The site on the target, a protein of family PM-1 from Synechococcales, posed a problem of mixed chemistry. Its helices presented leucine, isoleucine and methionine side chains interspersed with arginine and glutamate, beside a loop bearing phenylalanine and proline. A binder had to cover this nonpolar surface while accommodating the charges around it. All structures and outcomes described here came from computation, and no affinity was measured.

Target sequence: MSQTKKEQIISHIRYLRQELREIHLGIKEDDLFPDPGELRGLMAQLEALLELIEGNTKIQSNSKVA

Starting design, a 79-residue minibinder: KELDDLLDEIDEDFEELIKIIKKAVHENSGGDDPHYDRIIRMVRKALRRIFKPLWELFEEAEARRDEERRRRRRRRRER

Here is the predicted structure of the unmutated complex.
Amino acid sequence: MSQTKKEQIISHIRYLRQELREIHLGIKEDDLFPDPGELRGLMAQLEALLELIEGNTKIQSNSKVA
Amino acid sequence: KELDDLLDEIDEDFEELIKIIKKAVHENSGGDDPHYDRIIRMVRKALRRIFKPLWELFEEAEARRDEERRRRRRRRRER
């Protein structure tokens, strides 16, 4: 696994963690519960991360041209 | 209260996941194929743990949306 791929995964996980923390604050401070669609988006991003980690790519790289 | 516990659990799972990946980058960032496979399995396991409480949070969000709809008569007849 390349260094850049590992750093991409770390950055994405941190982004998702931050988004979750903002949801948590919204519930605690503003009594604002997230919409189901927002949570579905979060889960979709985690699934995309899982696919990236397993080496499964939904998009084949264009190795024909760099 | 239970929501607070659920959100804390998810945050801890994210922290554990980040810790696992950072350790992999720090100790084995290019070298060991046998350790690489084990690290991937650990990361996958941690990610799957995050999905469970997130799914529970999603179900709670849907339940609250349904309750809100019910309060507003849920269905407006505009005919």

The binder met the site with two helices. All mutations were in the binder, and each mutant was built from and compared with the current lead, initially the starting design.

The variant with F to Y at position 14 showed far poorer predicted binding. On the first helix, F14 had lain against target I13, L16, R17, L20 and L46. The mutant could not be placed reliably on the target, possibly because the added hydroxyl was costly to bury among these largely nonpolar side chains.

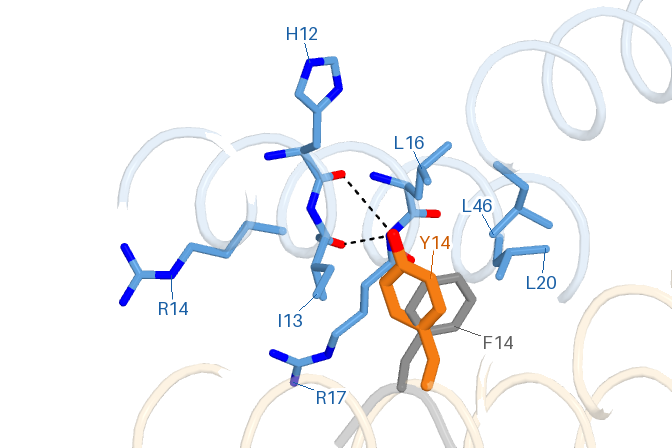
F to Y at position 14 near target I13, L16, R17, L20 and L46, with the old side chain in gray, the new one in orange and target residues in blue. In every panel, a dashed line is a polar contact in that particular model; the text counts only contacts that most of the models share.

Bearing F to V at position 14, L to V at position 57 and F to I at position 58, the binder was predicted to bind far less strongly. Its position on the target became uncertain. On the second helix, L57 had touched target F33 and L39, while F58 had covered target P36, L39, R40 and M43. All three replacements were smaller and branched near the backbone, which may have loosened the packing, but their effects could not be separated.

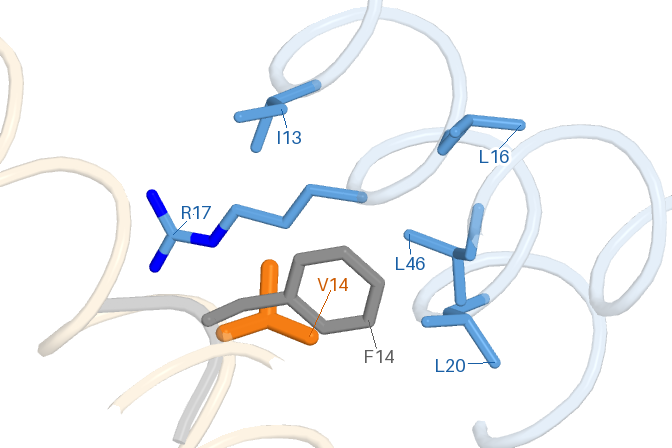
F to V at position 14, with target I13, L16, R17, L20 and L46.

With F to R at position 58 alone, predicted binding was greatly diminished, and no dependable complex emerged. Arginine put a flexible, charged side chain where a ring had covered target P36, L39 and M43. Lost nonpolar packing was a likely cause, perhaps compounded by repulsion from target R40.

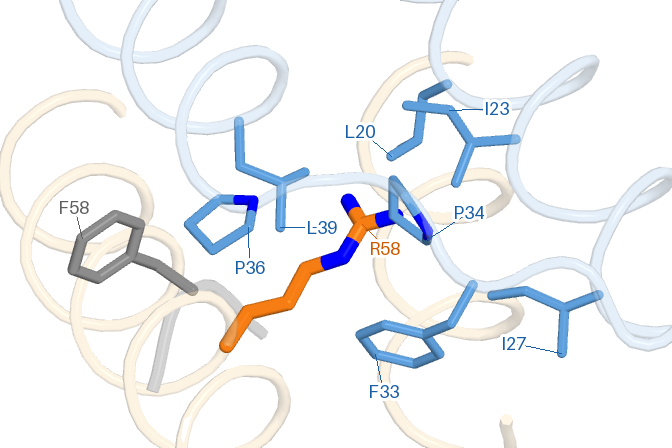
F to R at position 58, laid onto the lead's pose, with target F33, P34, P36 and L39.

The mutant combining D to F at position 4 with L to R at position 17 showed far poorer computed binding and no well-defined binding mode. Binder D4 had formed a hydrogen bond with target H24, which phenylalanine could not reproduce. Binder L17 had rested on target I13, an unpromising neighbor for a charge. Either mutation could have been responsible.

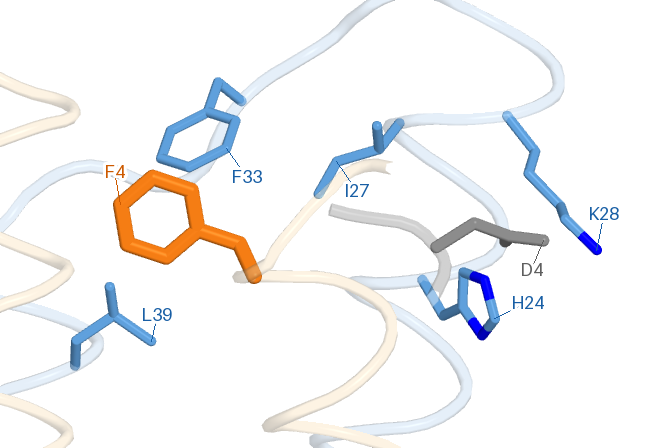
D to F at position 4, laid onto the lead's pose, with target H24, I27 and K28.

Carrying L to T at position 54 and A to G at position 61, the binder was expected to hold the target much less strongly. Binder L54 had contacted target M43, and binder A61 had sat against target F33 and P36. The mutant's contacts could not be established, but both mutations removed nonpolar surface, and glycine also tends to destabilize helices.

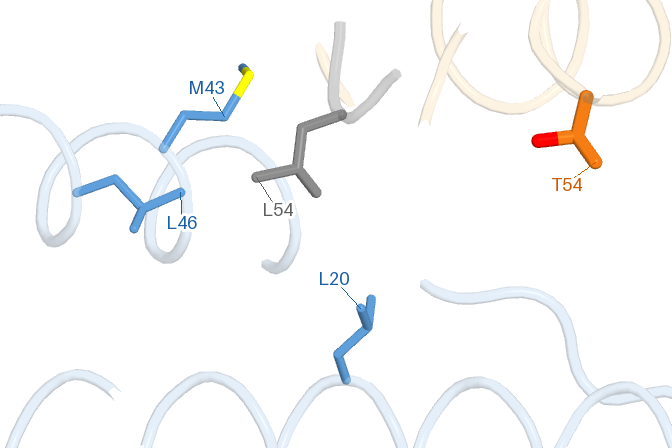
L to T at position 54, laid onto the lead's pose, with target L20, M43 and L46.

With F to I at position 14, L to I at position 47 and E to L at position 60, predicted binding was roughly preserved. Binder I14 kept target R17 and L20 but lost I13, L16 and L46. Binder I47 added target L46 and L49 to the existing L50 contact, while binder L60 stayed on target F33. Elsewhere, binder I21 gained target I13 and binder I50 gained target L46. Neighbors thus appeared to cover some of the surface the ring had vacated. The mutations were not carried forward.

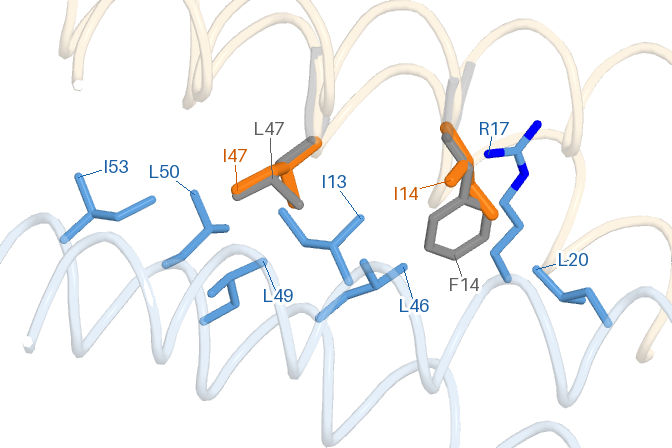
F to I at position 14 and L to I at position 47, with target I13, R17, L20, L46, L49 and L50.

The variant with F to Q at position 14 showed poorer predicted binding, and its placement was unreliable. Glutamine offered a polar amide to target I13, L16, L20 and L46, where the ring had been. Together with the tyrosine result, this suggested that the patch accepted polar groups poorly.

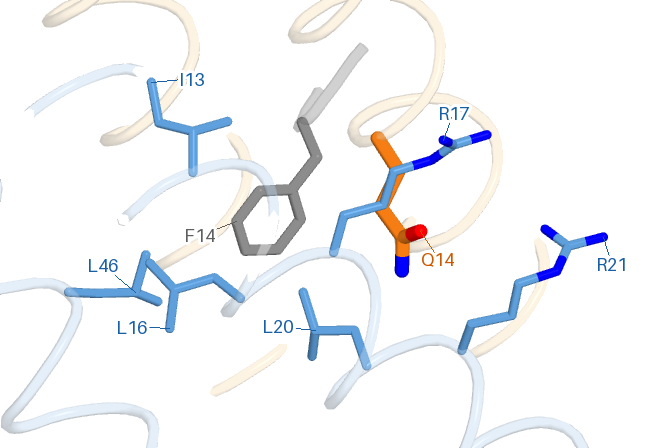
F to Q at position 14, with target I13, L16, R17, L20 and L46.

Bearing F to E at position 14 and I to E at position 40, the binder was predicted to bind much less strongly, with no credible arrangement on the target. Carboxylates replaced both the ring at position 14 and a second-helix side chain that had touched target I53. Stripping water from either charge would probably have been costly, even with target R17 near position 14.

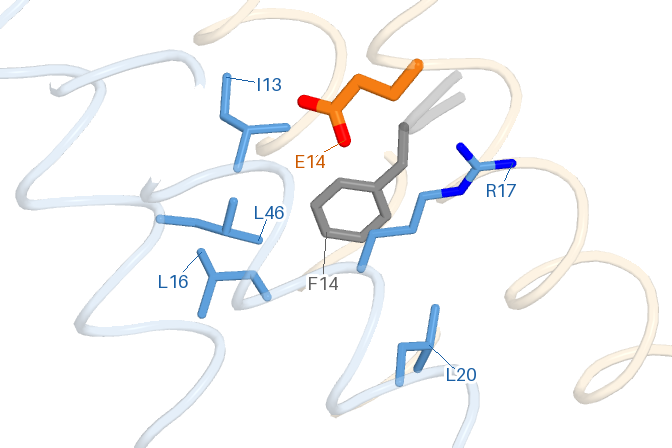
F to E at position 14, laid onto the lead's pose, with target I13, L16, R17 and L20.

With D to E at position 11, L to I at position 54 and R to K at position 64, computed binding was greatly diminished. Binder D11 had formed a salt bridge with target R17, while binder L54 and R64 had contacted target M43 and F33, respectively. Each mutation conserved charge or nonpolar character, so side-chain length or shape may have mattered, but the modelled complex was too uncertain to show where.

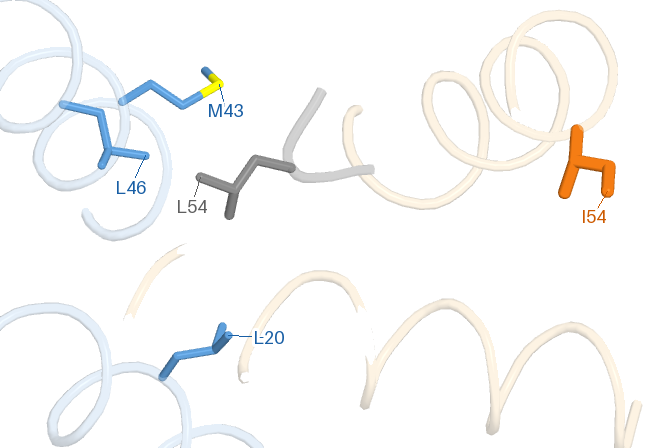
L to I at position 54, laid onto the lead's pose, with target L20, M43 and L46.

The mutant with D to N at position 4, D to K at position 8 and L to E at position 57 showed far poorer predicted binding and no reliable placement. Binder D4 had hydrogen-bonded to target H24, which binder D8 had only grazed. Exchanging the leucine on target F33 and L39 for a carboxylate was a plausible cause, although the altered charges near the histidine could also have contributed.

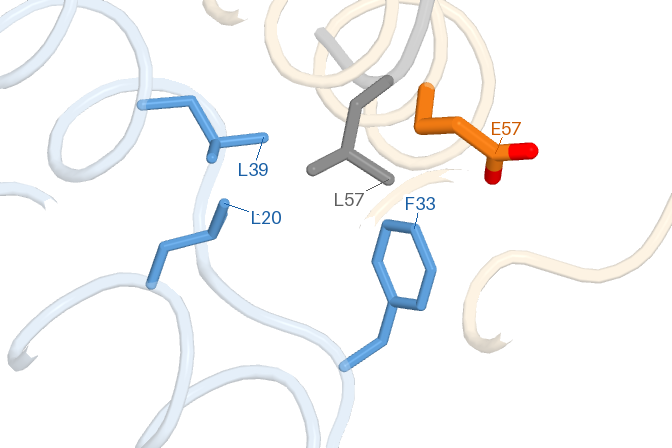
L to E at position 57, laid onto the lead's pose, with target L20, F33 and L39.

Carrying L to A at position 17 and F to Y at position 51, the binder was predicted to bind more strongly. Binder A17 retained only marginal contact with target I13, and binder Y51 kept target L46 and E47 but left M43. Binder L47 and I50 gained target L46 as binder F14 lost it, and binder D11 gained packing against target R17. This redistribution may have improved the fit, though neither mutation could be credited alone. The mutant became the current lead.

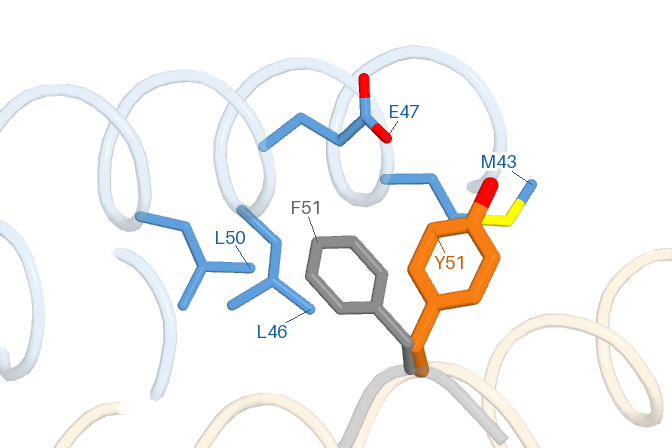
F to Y at position 51, with target M43, L46, E47 and L50.

With I to L at position 18 and S to Y at position 29, predicted binding was enhanced. In the current lead, binder I18 had contacted target I13, whereas leucine also reached target I10 and R14. In the binder's loop, Y29 brushed target K6, where serine had made no persistent contact, while binder D11 lost its packing against target R17. The wider reach of leucine was the likelier explanation, but it was not tested separately. Both mutations were carried forward.

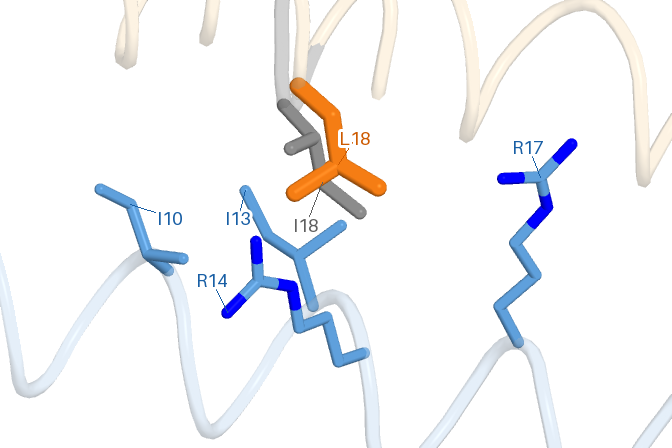
I to L at position 18, with target I10, I13, R14 and R17.

The variant with E to W at position 15 and Y to M at position 36 showed poorer computed binding. Binder W15 still lay against target R17 but could not form the glutamate's salt bridge. On the second helix, M36 kept the tyrosine's contacts with target M1 and K6. The lost charge pair was therefore the more apparent cause, and the current lead was retained.

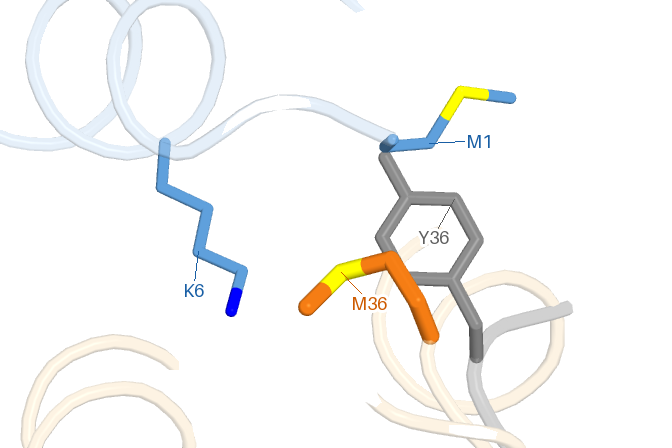
Y to M at position 36, with target M1 and K6.

Bearing E to D at position 15, A to L at position 24 and D to R at position 37, the binder was expected to bind more strongly. Binder D15 preserved both the packing and the salt bridge with target R17. Binder L24 settled against target K6, which alanine had scarcely reached, while binder Y36 lost that contact. Position 37 had no lasting target contact before or after. Leucine against the lysine's hydrocarbon chain may have helped, although the contributions were unresolved. This mutant became the current lead.

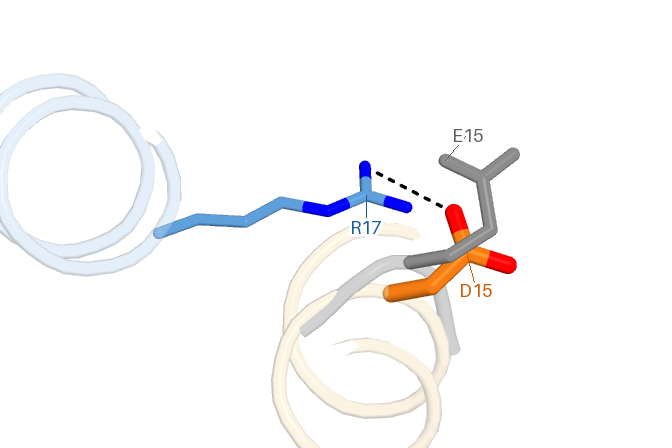
E to D at position 15, with target R17.

With L to I at position 3, predicted binding was enhanced. Both side chains, near the start of the first helix, rested on the ring of target F33, so the contacts did not explain the gain. The mutation was carried forward.

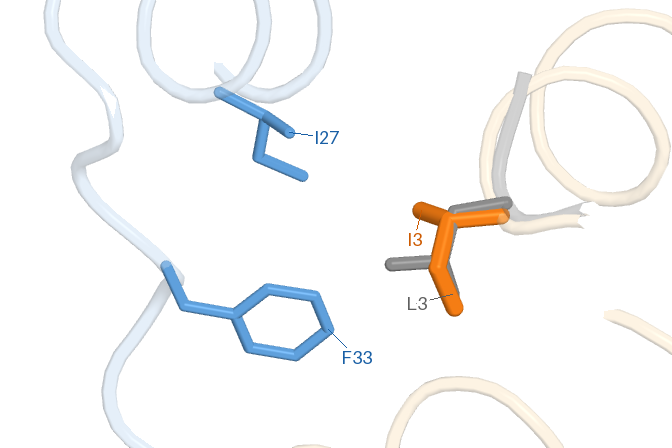
L to I at position 3, with target I27 and F33.

The variant with A to I at position 61 showed far poorer predicted binding. Isoleucine kept target F33 and reached P34 and L39, but lost P36. Binder L57 lost target F33, and binder I40 and R44, much further along the helix, lost target I53. New contacts from binder L7 to target L20 and binder Y36 to target K6 did not compensate. The added bulk appeared to shift the second helix on the target.

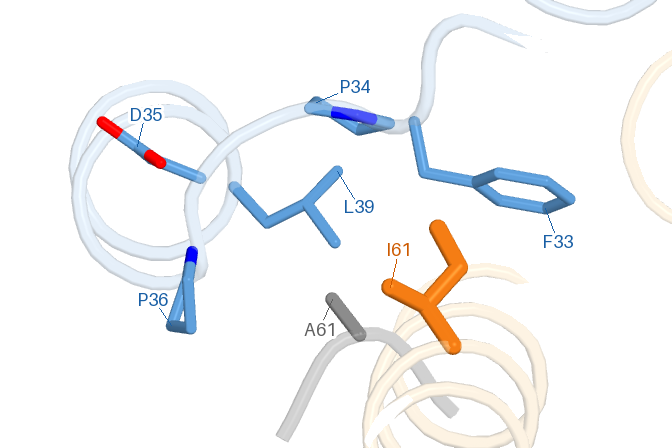
A to I at position 61, with target F33, P34, P36 and L39.

Carrying D to L at position 4, the binder was predicted to bind less strongly. The hydrogen bond to target H24 gave way to glancing contacts with target H24, I27 and K28, while binder V25 gained target I10. A directed polar interaction seemed more valuable here than loose nonpolar contact, consistent with the earlier mutants that lacked this aspartate.

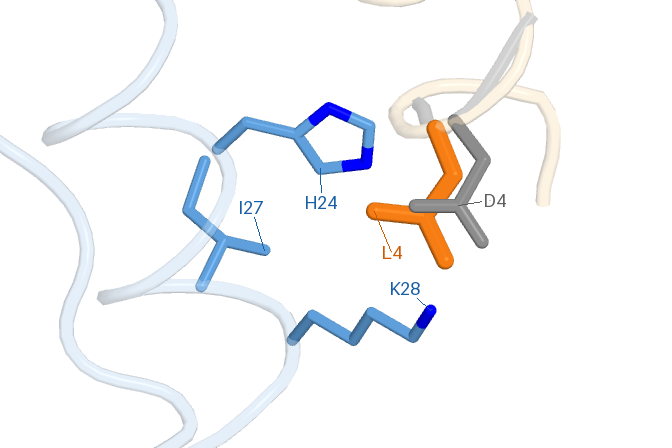
D to L at position 4, with target H24, I27 and K28.

With I to K at position 40 and L to R at position 54, computed binding was greatly diminished, and the complex could not be modelled with confidence. Binder I40 had touched target M1 and I53, and binder L54 had touched target M43. Both mutations directed positive charge at nonpolar surface, probably with a desolvation penalty.

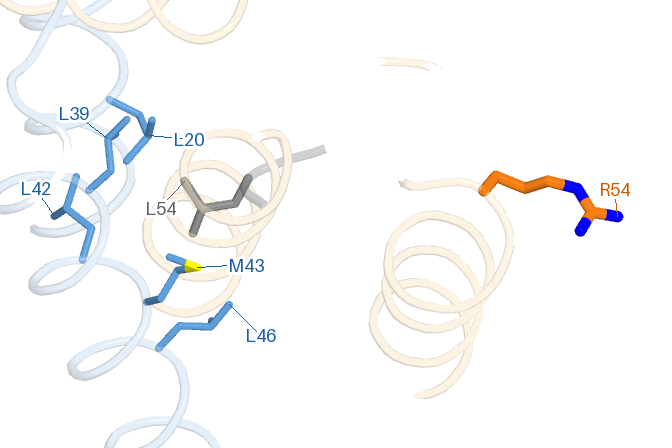
L to R at position 54, laid onto the lead's pose, with target L39, L42, M43 and L46.

The best design overall was the lead obtained with L to I at position 3. It had a confidently modelled interface and far better predicted binding than the starting design, from which it differed by I3, D15, A17, L18, L24, Y29, R37 and Y51.

Final design: KEIDDLLDEIDEDFDEALKIIKKLVHENYGGDDPHYRRIIRMVRKALRRIYKPLWELFEEAEARRDEERRRRRRRRRER

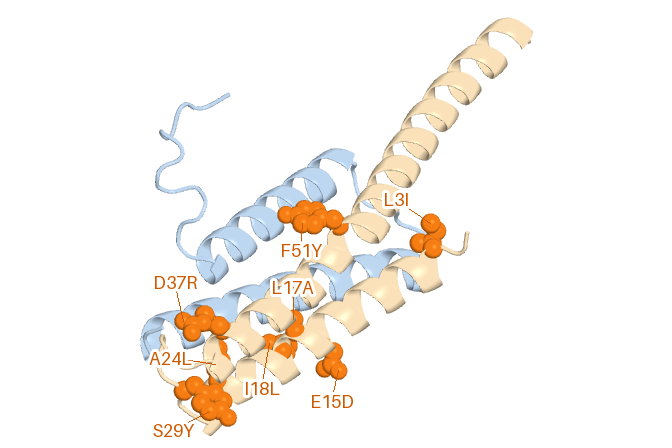
The whole final complex, with the target in pale blue, the binder in pale orange and side chains that differ from the start as orange spheres.

The predictions favored a nonpolar core with specific polar partners around it. On the first helix, this meant F14 against target I13, L16, R17 and L20, and I3 against target F33. Binder L18 on target I10, I13 and R14 and binder L24 on target K6 were favored within combined mutants. The preferred polar partners were binder D4 for target H24 and acidic residues at positions 11 and 15 for target R17, with D11 also bridging to target R21 in the final model.

On the second helix, the predictions favored F58 over target P36, L39, R40 and M43, and a small alanine at position 61 beside target F33 and P36. They also supported keeping binder I40, L54 and L57, although these were changed only in combination. In the final model, binder L47 and Y51 covered target L46 and L50, Y51 hydrogen-bonded to the backbone of target E47, and binder R44 paired with target E54. The changes the predictions argued against were polar groups at position 14, charge at position 58 and probably at 40, 54 and 57, added bulk at position 61, and nonpolar replacements for the acidic partners of target H24 and R17.